Tuning a nanobody against a lettuce response regulatory domain

The starting design is a nanobody set against a mostly helical patch of a response regulatory domain-containing protein from Lactuca. The complexes are modeled, and every binding outcome is a prediction drawn from them, with nothing measured.

Target sequence: MTRLRAVVVDDQRGQLMYASRMLRTSSFEVIAAVESGEAALDFLGLTGENDVKVDVDLILTDHDMTGISGYELLLELKKSELSNVPVVILSADANEERVKKCMDGGALMFLEKPLQAKDVANVYNAIVE

Starting nanobody, numbered sequentially: QVQLQESGGGLVQAGGSLRLSCKASGISLSSSLTTWYRQAPGKERELVALIDPEGETDTVDSVKGRFTISRDNVQNTVYLEMNNLKPEDTAVYYCNAVDFRRLENYWGQGTQVTVSS

Folding the sequences together gives this model.
Amino acid sequence: MTRLRAVVVDDQRGQLMYASRMLRTSSFEVIAAVESGEAALDFLGLTGENDVKVDVDLILTDHDMTGISGYELLLELKKSELSNVPVVILSADANEERVKKCMDGGALMFLEKPLQAKDVANVYNAIVE
Amino acid sequence: QVQLQESGGGLVQAGGSLRLSCKASGISLSSSLTTWYRQAPGKERELVALIDPEGETDTVDSVKGRFTISRDNVQNTVYLEMNNLKPEDTAVYYCNAVDFRRLENYWGQGTQVTVSS
């Protein structure tokens, strides 16, 4: 079984722990679990002069975070060398306007919390297809 | 039919201990991701601790060192051992189980824990 490499971003530690464990128990290796969009950009090598190559297959991020939002993180990633890396947004509030905004911004998927086992399977299949 | 039944809640004085149980039928908790949540009045439900099929556990910082999650595979039961309880631990505690074969999440109905000062 090929495990995909994921970065998980959520400013609530419990949510971060849960999403990370859901991924690890399924088909992903969680290479970083970070508590802010800024920390995600730092880990991915996008905040400095040096080009740090991180081999990542998925970025799973909460939407409503202190500092930059998941949407703002998505846009930064799409402007970067990592523009081809799938980004999935998780949110407790999946209203139509928010979903459309994130999908128009290039998100692979928009999922409602709590993350379910079916969601993890769907994300994996969307990437490997 | 899958059911999760929480028990072991009650009224306890600050500094006391309780052990919550989540007994499952219709699924095996030894192959599930099992999570304890709690919800205090007027607050959102929050994760407390989890245990995965391999027996690996995580616990949130606010209860680390005081709460321990464990599993008894023979009884098909997950426990939350709660020590040195504080009034801020007062909440309804819920058990959740994720079955990766069926791709389903299951919830119990909750058990009330009240910690008096």
């Amino acid at each position: 079984m090929t495990r995909l490499r994921a970065v998980v971003v959520d400013d609530q530690r419990g949510q971060l722990m849960y999403a990370s464990r859901m991924l690890r128990t399924s088909s992903f290796e969680v290479i970083a679990a970070v508590e802010s969009g800024e920390a995600a950009l730092d880990f991915l090598g996008l905040t400095g002069e040096n080009d740090v190559k991180v081999d990542v297959d998925l970025i799973l991020t909460d939407h409503d975070m202190t500092g930059i939002s998941g949407y703002e993180l998505l846009l930064e990633l799409k402007k970067s060398e990592l523009s081809n890396v799938p980004v999935v947004i998780l949110s407790a509030d999946a209203n139509e306007e928010r979903v459309k905004k994130c999908m128009d911004g290039g998100a692979l998927m928009f999922l409602e919390k709590p993350l379910q086992a079916k969601d993890v399977a769907n994300v994996y299949n969307a990437i490997v297809e | 039919q899958v059911q999760l039944q929480e028990s072991g809640g009650g009224l306890v004085q600050a500094g006391g201990s309780l052990r919550l149980s989540c007994k499952a039928s219709g699924i095996s908790l030894s192959s599930s991701l099992t999570t304890w949540y709690r919800q205090a009045p007027g607050k959102e439900r929050e994760l407390v601790a989890l245990i995965d099929p391999e027996g690996e556990t995580d616990t949130v910082d606010s209860v680390k060192g005081r709460f321990t999650i464990s599993r008894d595979n023979v009884q098909n039961t997950v426990y939350l051992e709660m020590n040195n309880l504080k009034p801020e631990d007062t909440a309804v505690y819920y058990c959740n189980a994720v079955d990766f074969r069926r791709l389903e999440n299951y919830w119990g109905q909750g058990t009330q824990v009240t910690v008096s000062s």

The binder's CDR1 and CDR2 cover the target's M17, Y18, R21, M22 and T25, with binder D52 and D58 both salt-bridged to R21. Framework D61 pairs with target R13. CDR3 reaches from target M22 and S26 across to the stretch from Q116 to A121.

The first round makes the substitutions T57I, V98A and N105H. In CDR2, T57 grazes target R21. In CDR3, V98 rests on target M22 and A117, while N105 hydrogen-bonds to Y18 and touches Q116. The variant shows better predicted binding and becomes the running best. I57 remains peripheral, A98 keeps only M22, and H105 trades the Y18 bond for one to the A117 backbone. Perhaps the smaller alanine lets CDR3 settle closer.

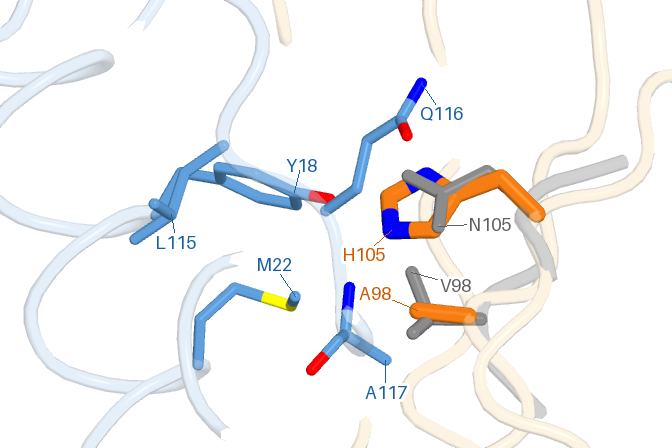
N105H and V98A near target Y18, M22, Q116 and A117, with old side chains gray, new ones orange and target residues blue. Dashes in these pictures mark polar contacts in a single prediction; the text counts only contacts that most of the models share.

Next come L33E, P53H and F100L. L33 in CDR1 lies against target Y18, R21 and M22, P53 against T25, and F100 against M22, T25, S26 and A117. Predicted binding trails that of the running best by a wide margin. No reliable pose emerges, but a charge beside greasy side chains and a smaller residue at 100 could both be costly.

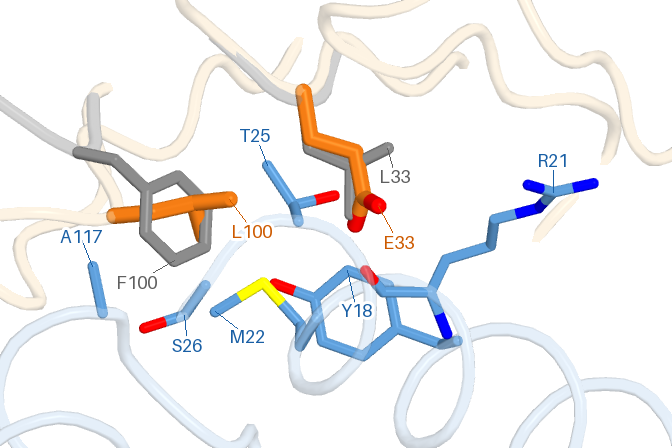
L33E and F100L overlaid on the earlier pose, near target Y18, R21, M22 and T25.

Round three combines D58E with two reversions, I57T and H105N. D58 touches target M17 and pairs with R21, I57 skims R21, and H105 meets Q116 and the A117 backbone. The set is predicted to be beneficial and is carried forward. T57 makes no lasting contact, and the longer E58 keeps the salt bridge while also leaning on R21. N105 now bonds to both Y18 and the A117 backbone, and binder F100 reaches V120, although L103 loses A117. The added bond and packing may both help.

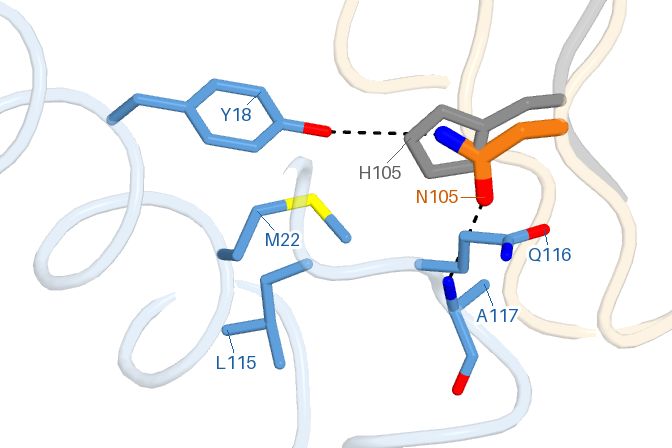
H105N beside target Y18, Q116 and A117.

Round four tries L50K, D52W and E104Y. L50 sits on target Y18 and R21, D52 pairs with R21, and E104 brushes A117. Of the two designs, the running best is by far the better predicted binder. The variant cannot be placed with confidence. It removes an acid from beside target R21 and adds a positive charge there, a plausible source of repulsion.

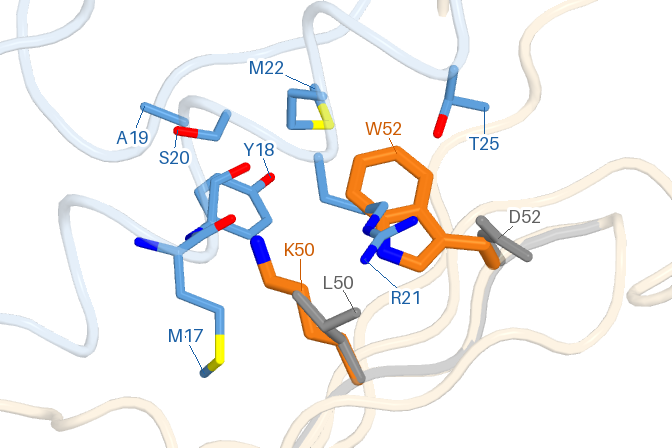
D52W and L50K overlaid on the earlier pose, around target Y18 and R21.

S28I, S31L and S32V then replace CDR1 serines that have no steady hold on the target. This binder is expected to engage less tightly than the running best. The new side chains find no partner either. Binder L47 picks up target G14, while N105 loses its bond to Y18, so the effect may be indirect, through loop shape.

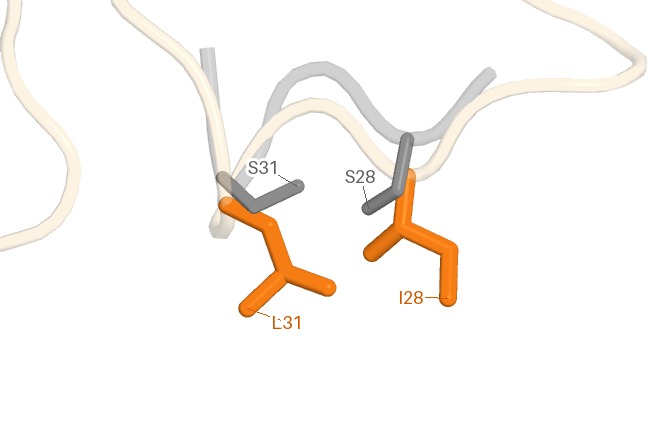
S28I and S31L, with no target residue close enough to draw.

Round six brings E58F, R102E and N105Q. E58 contacts target M17 and R21, R102 has no regular partner, and N105 bonds to Y18 and the A117 backbone. In the model the variant performs on par with the running best, which stays. F58 gives up the salt bridge but spreads over target R13, G14 and M17, which may compensate. E102 remains unengaged, and Q105 keeps the amide and its hydrogen bonds.

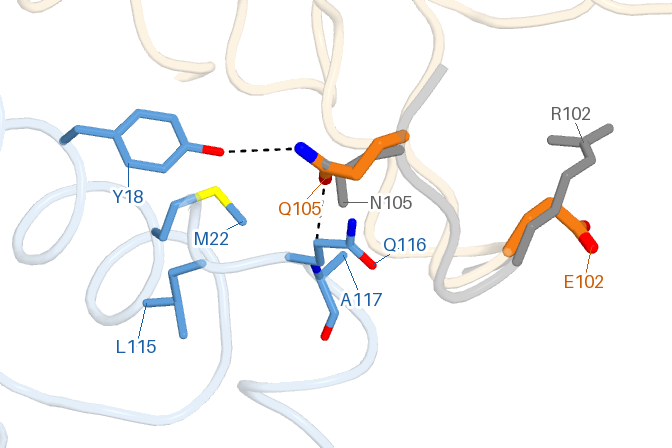
N105Q and R102E, with target Y18, Q116 and A117.

Round seven uses E58L, T59Y and N105S. E58 again starts paired with target R21, T59 grazes M17, and N105 links Y18 to the A117 backbone. The variant shows much poorer predicted binding. L58 keeps the packing without the salt bridge, Y59 adds little, and binder E56 now pairs with target R21 and R24. S105 hardly reaches Q116 or A117. Since the previous variant tolerated losing the same bridge, the short serine is the likelier problem.

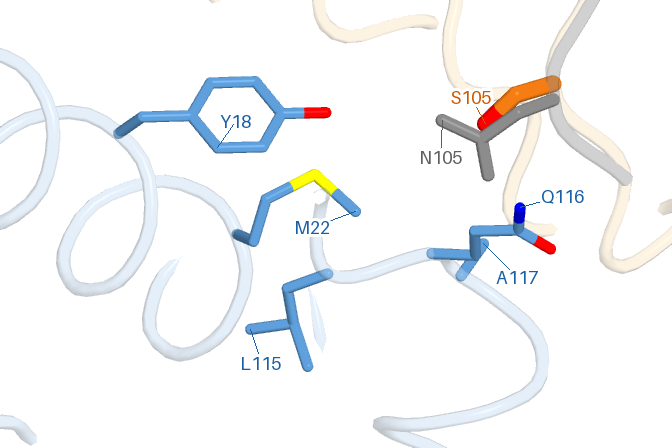
N105S near target Y18, Q116 and A117.

Then come L33Q, T35I and N105L. L33 covers target R21 and M22, T35 touches Y18, and N105 holds its hydrogen bonds. Modeled binding falls far behind that of the running best, with no dependable pose. Leucine's side chain cannot hydrogen-bond at 105, and glutamine makes an oily contact at 33 polar; either might be responsible.

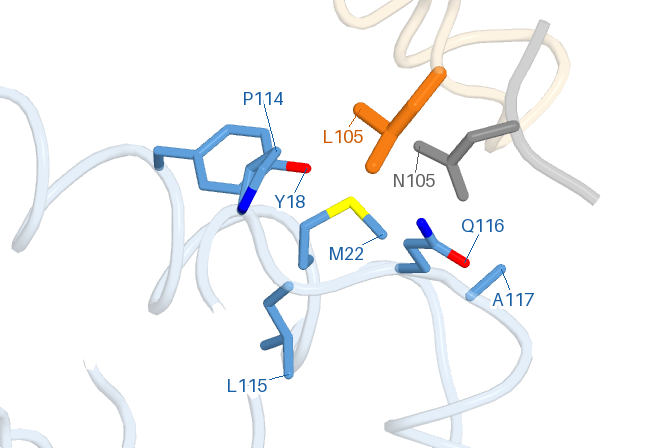
N105L alongside target Y18, Q116 and A117.

Round nine is L33I, F100I and L103M. L33 rests on target R21 and M22, F100 spans M22, T25, S26, A117 and V120, and CDR3's L103 meets K118 and A121. The combination is predicted to be strongly detrimental. I33 adds Y18 and M103 keeps the leucine's partners, but I100 loses A117 and V120. Isoleucine seems too short to connect the two target helices as the ring does.

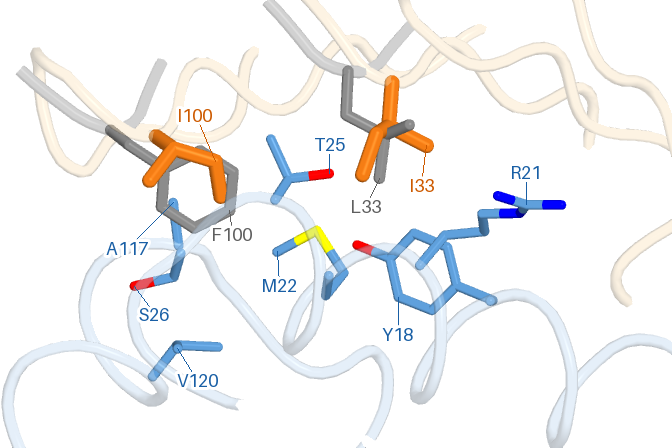
F100I and L33I among target M22, T25, A117 and V120.

L50W, F100W and L103W go in next, replacing residues that lie on target Y18 and R21, across M22 to V120, and on K118 and A121, respectively. The better predicted binder of the pair is the running best. W50 adds M17, W100 bonds to the M22 backbone but loses S26, A117 and V120, and W103 shifts onto A117 and V120. Binder E54 gains a salt bridge to R21, but E58 and D61 lose theirs and P53 leaves T25. The bulk probably unsettles the fit.

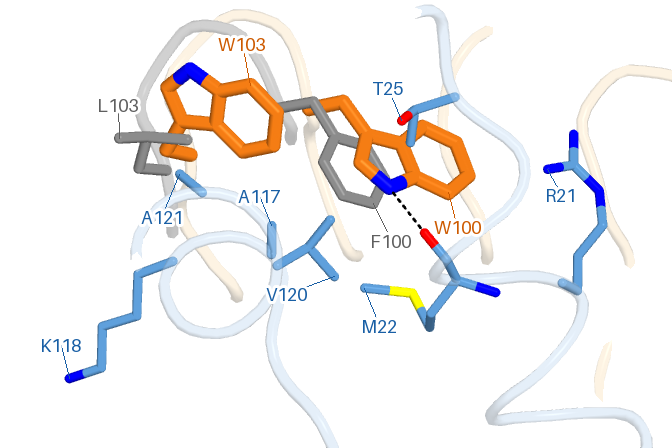
F100W and L103W against target M22, T25, A117, V120 and A121.

Round eleven changes the same hydrophobic contacts with L50N, F100R and L103I. The resulting binder is expected to engage the target far less tightly than the running best. Its pose is uncertain, though arginine would plausibly sit badly on the largely nonpolar surface around target M22 and V120.

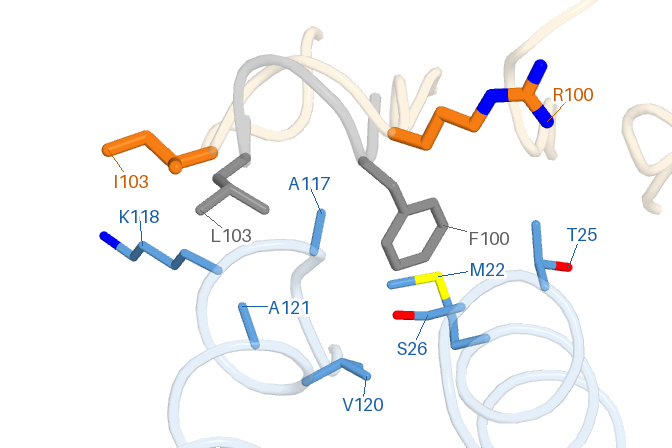
F100R and L103I overlaid on the earlier pose, near target M22, K118, V120 and A121.

Round twelve takes L33I, T57I and F100L. L33 touches target R21 and M22, T57 is unengaged, and F100 links the helices. The variant performs worse than the running best in the prediction. I33 adds Y18 and T25 and I57 finds nothing, while L100 loses S26 and V120 and binder D61 parts from target R13. Reduced coverage at 100 again looks a reasonable explanation.

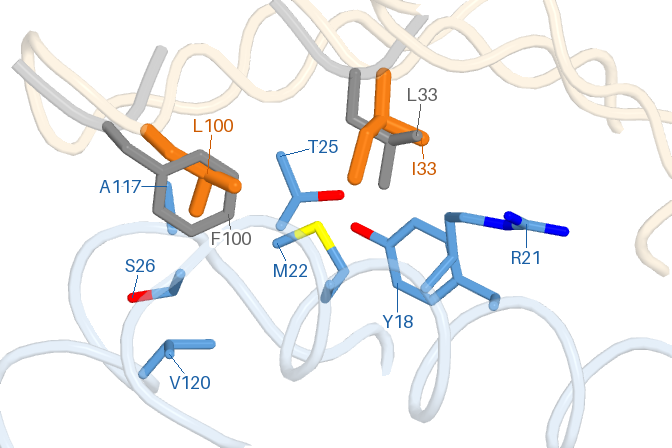
F100L and L33I with target Y18, M22, S26 and V120.

Round thirteen introduces T35L, E58D and N105H. T35 touches target Y18, E58 holds M17 and R21, and N105 bonds to Y18 and the A117 backbone. The variant shows better predicted binding and takes over as the running best. L35 lies against Y18, and D58 retains the salt bridge. H105 drops the Y18 bond, keeps the backbone one and packs against M22, which binder A98 releases; L103 regains A117. Leucine may suit the tyrosine ring better, but round three gained with the opposite changes at 58 and 105, so credit belongs to the combination.

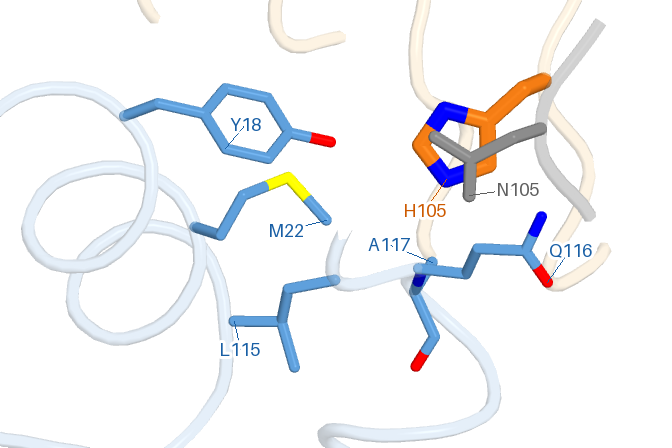
N105H among target Y18, M22, Q116 and A117.

Round fourteen tests D99N, F100R and L103S in CDR3. D99 skims target A117, F100 covers M22, T25, S26 and A117, and L103 rests on A117, K118 and A121. Predicted binding lags far behind the running best, and no trustworthy pose forms. Making both hydrophobic anchors polar probably removes much of the loop's grip.

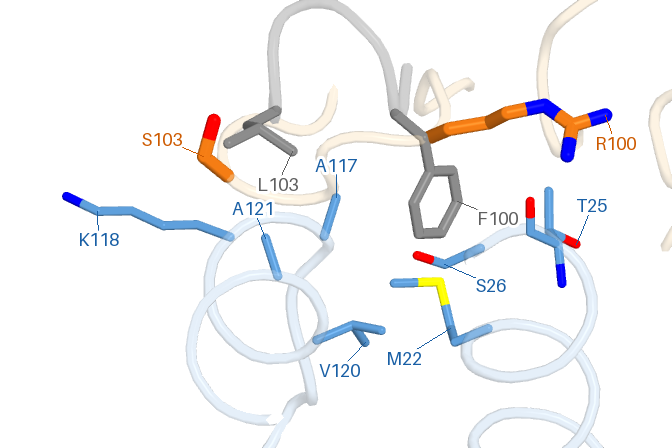
F100R and L103S overlaid on the earlier pose, by target M22, A117, K118 and A121.

Round fifteen applies L50D, E56R and D99N. L50 leans on target R21, E56 grazes it, and D99 brushes A117. The set is predicted to be highly detrimental. D50 forms a salt bridge with R21, R56 makes a backbone hydrogen bond to it, and N99 stays marginal. However, the pose shifts, and binder D52 and D58 stop packing against R21 and M17, respectively. Rearranging the charges apparently disturbs more than the new bridge repays.

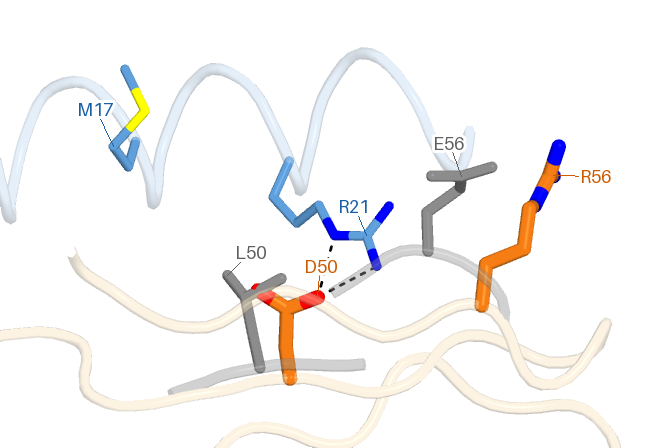
L50D and E56R near target M17 and R21.

The overall best is the round thirteen design, which differs from the start by T35L, V98A and N105H. It has a confidently modeled interface and far better predicted binding than the start.

Final sequence: QVQLQESGGGLVQAGGSLRLSCKASGISLSSSLTLWYRQAPGKERELVALIDPEGETDTVDSVKGRFTISRDNVQNTVYLEMNNLKPEDTAVYYCNAADFRRLEHYWGQGTQVTVSS

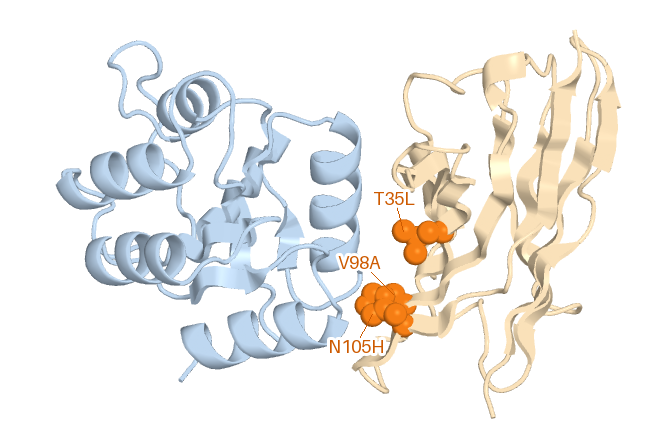
The final complex, target pale blue and binder pale orange, with side chains that differ from the start as orange spheres.

Although no substitution was tested alone, the predictions favor a hydrophobic center with charge pairs alongside. Binder F100 and L103 cover the target from M22 across to A121, and leucines at 33, 35 and 50 sit on Y18, R21 and M22. Target R21 is best served by acids at 52 and 58, though phenylalanine at 58 was tolerated in one combination, and D61 pairs with R13. Position 105 calls for a side chain able to hydrogen-bond to the A117 backbone, such as histidine, asparagine or glutamine, and alanine at 98 appears in every improved design. The predictions argue against replacing F100, putting polar residues or several tryptophans at the hydrophobic contacts, adding positive charge near R21, and making the noncontacting CDR1 serines greasy.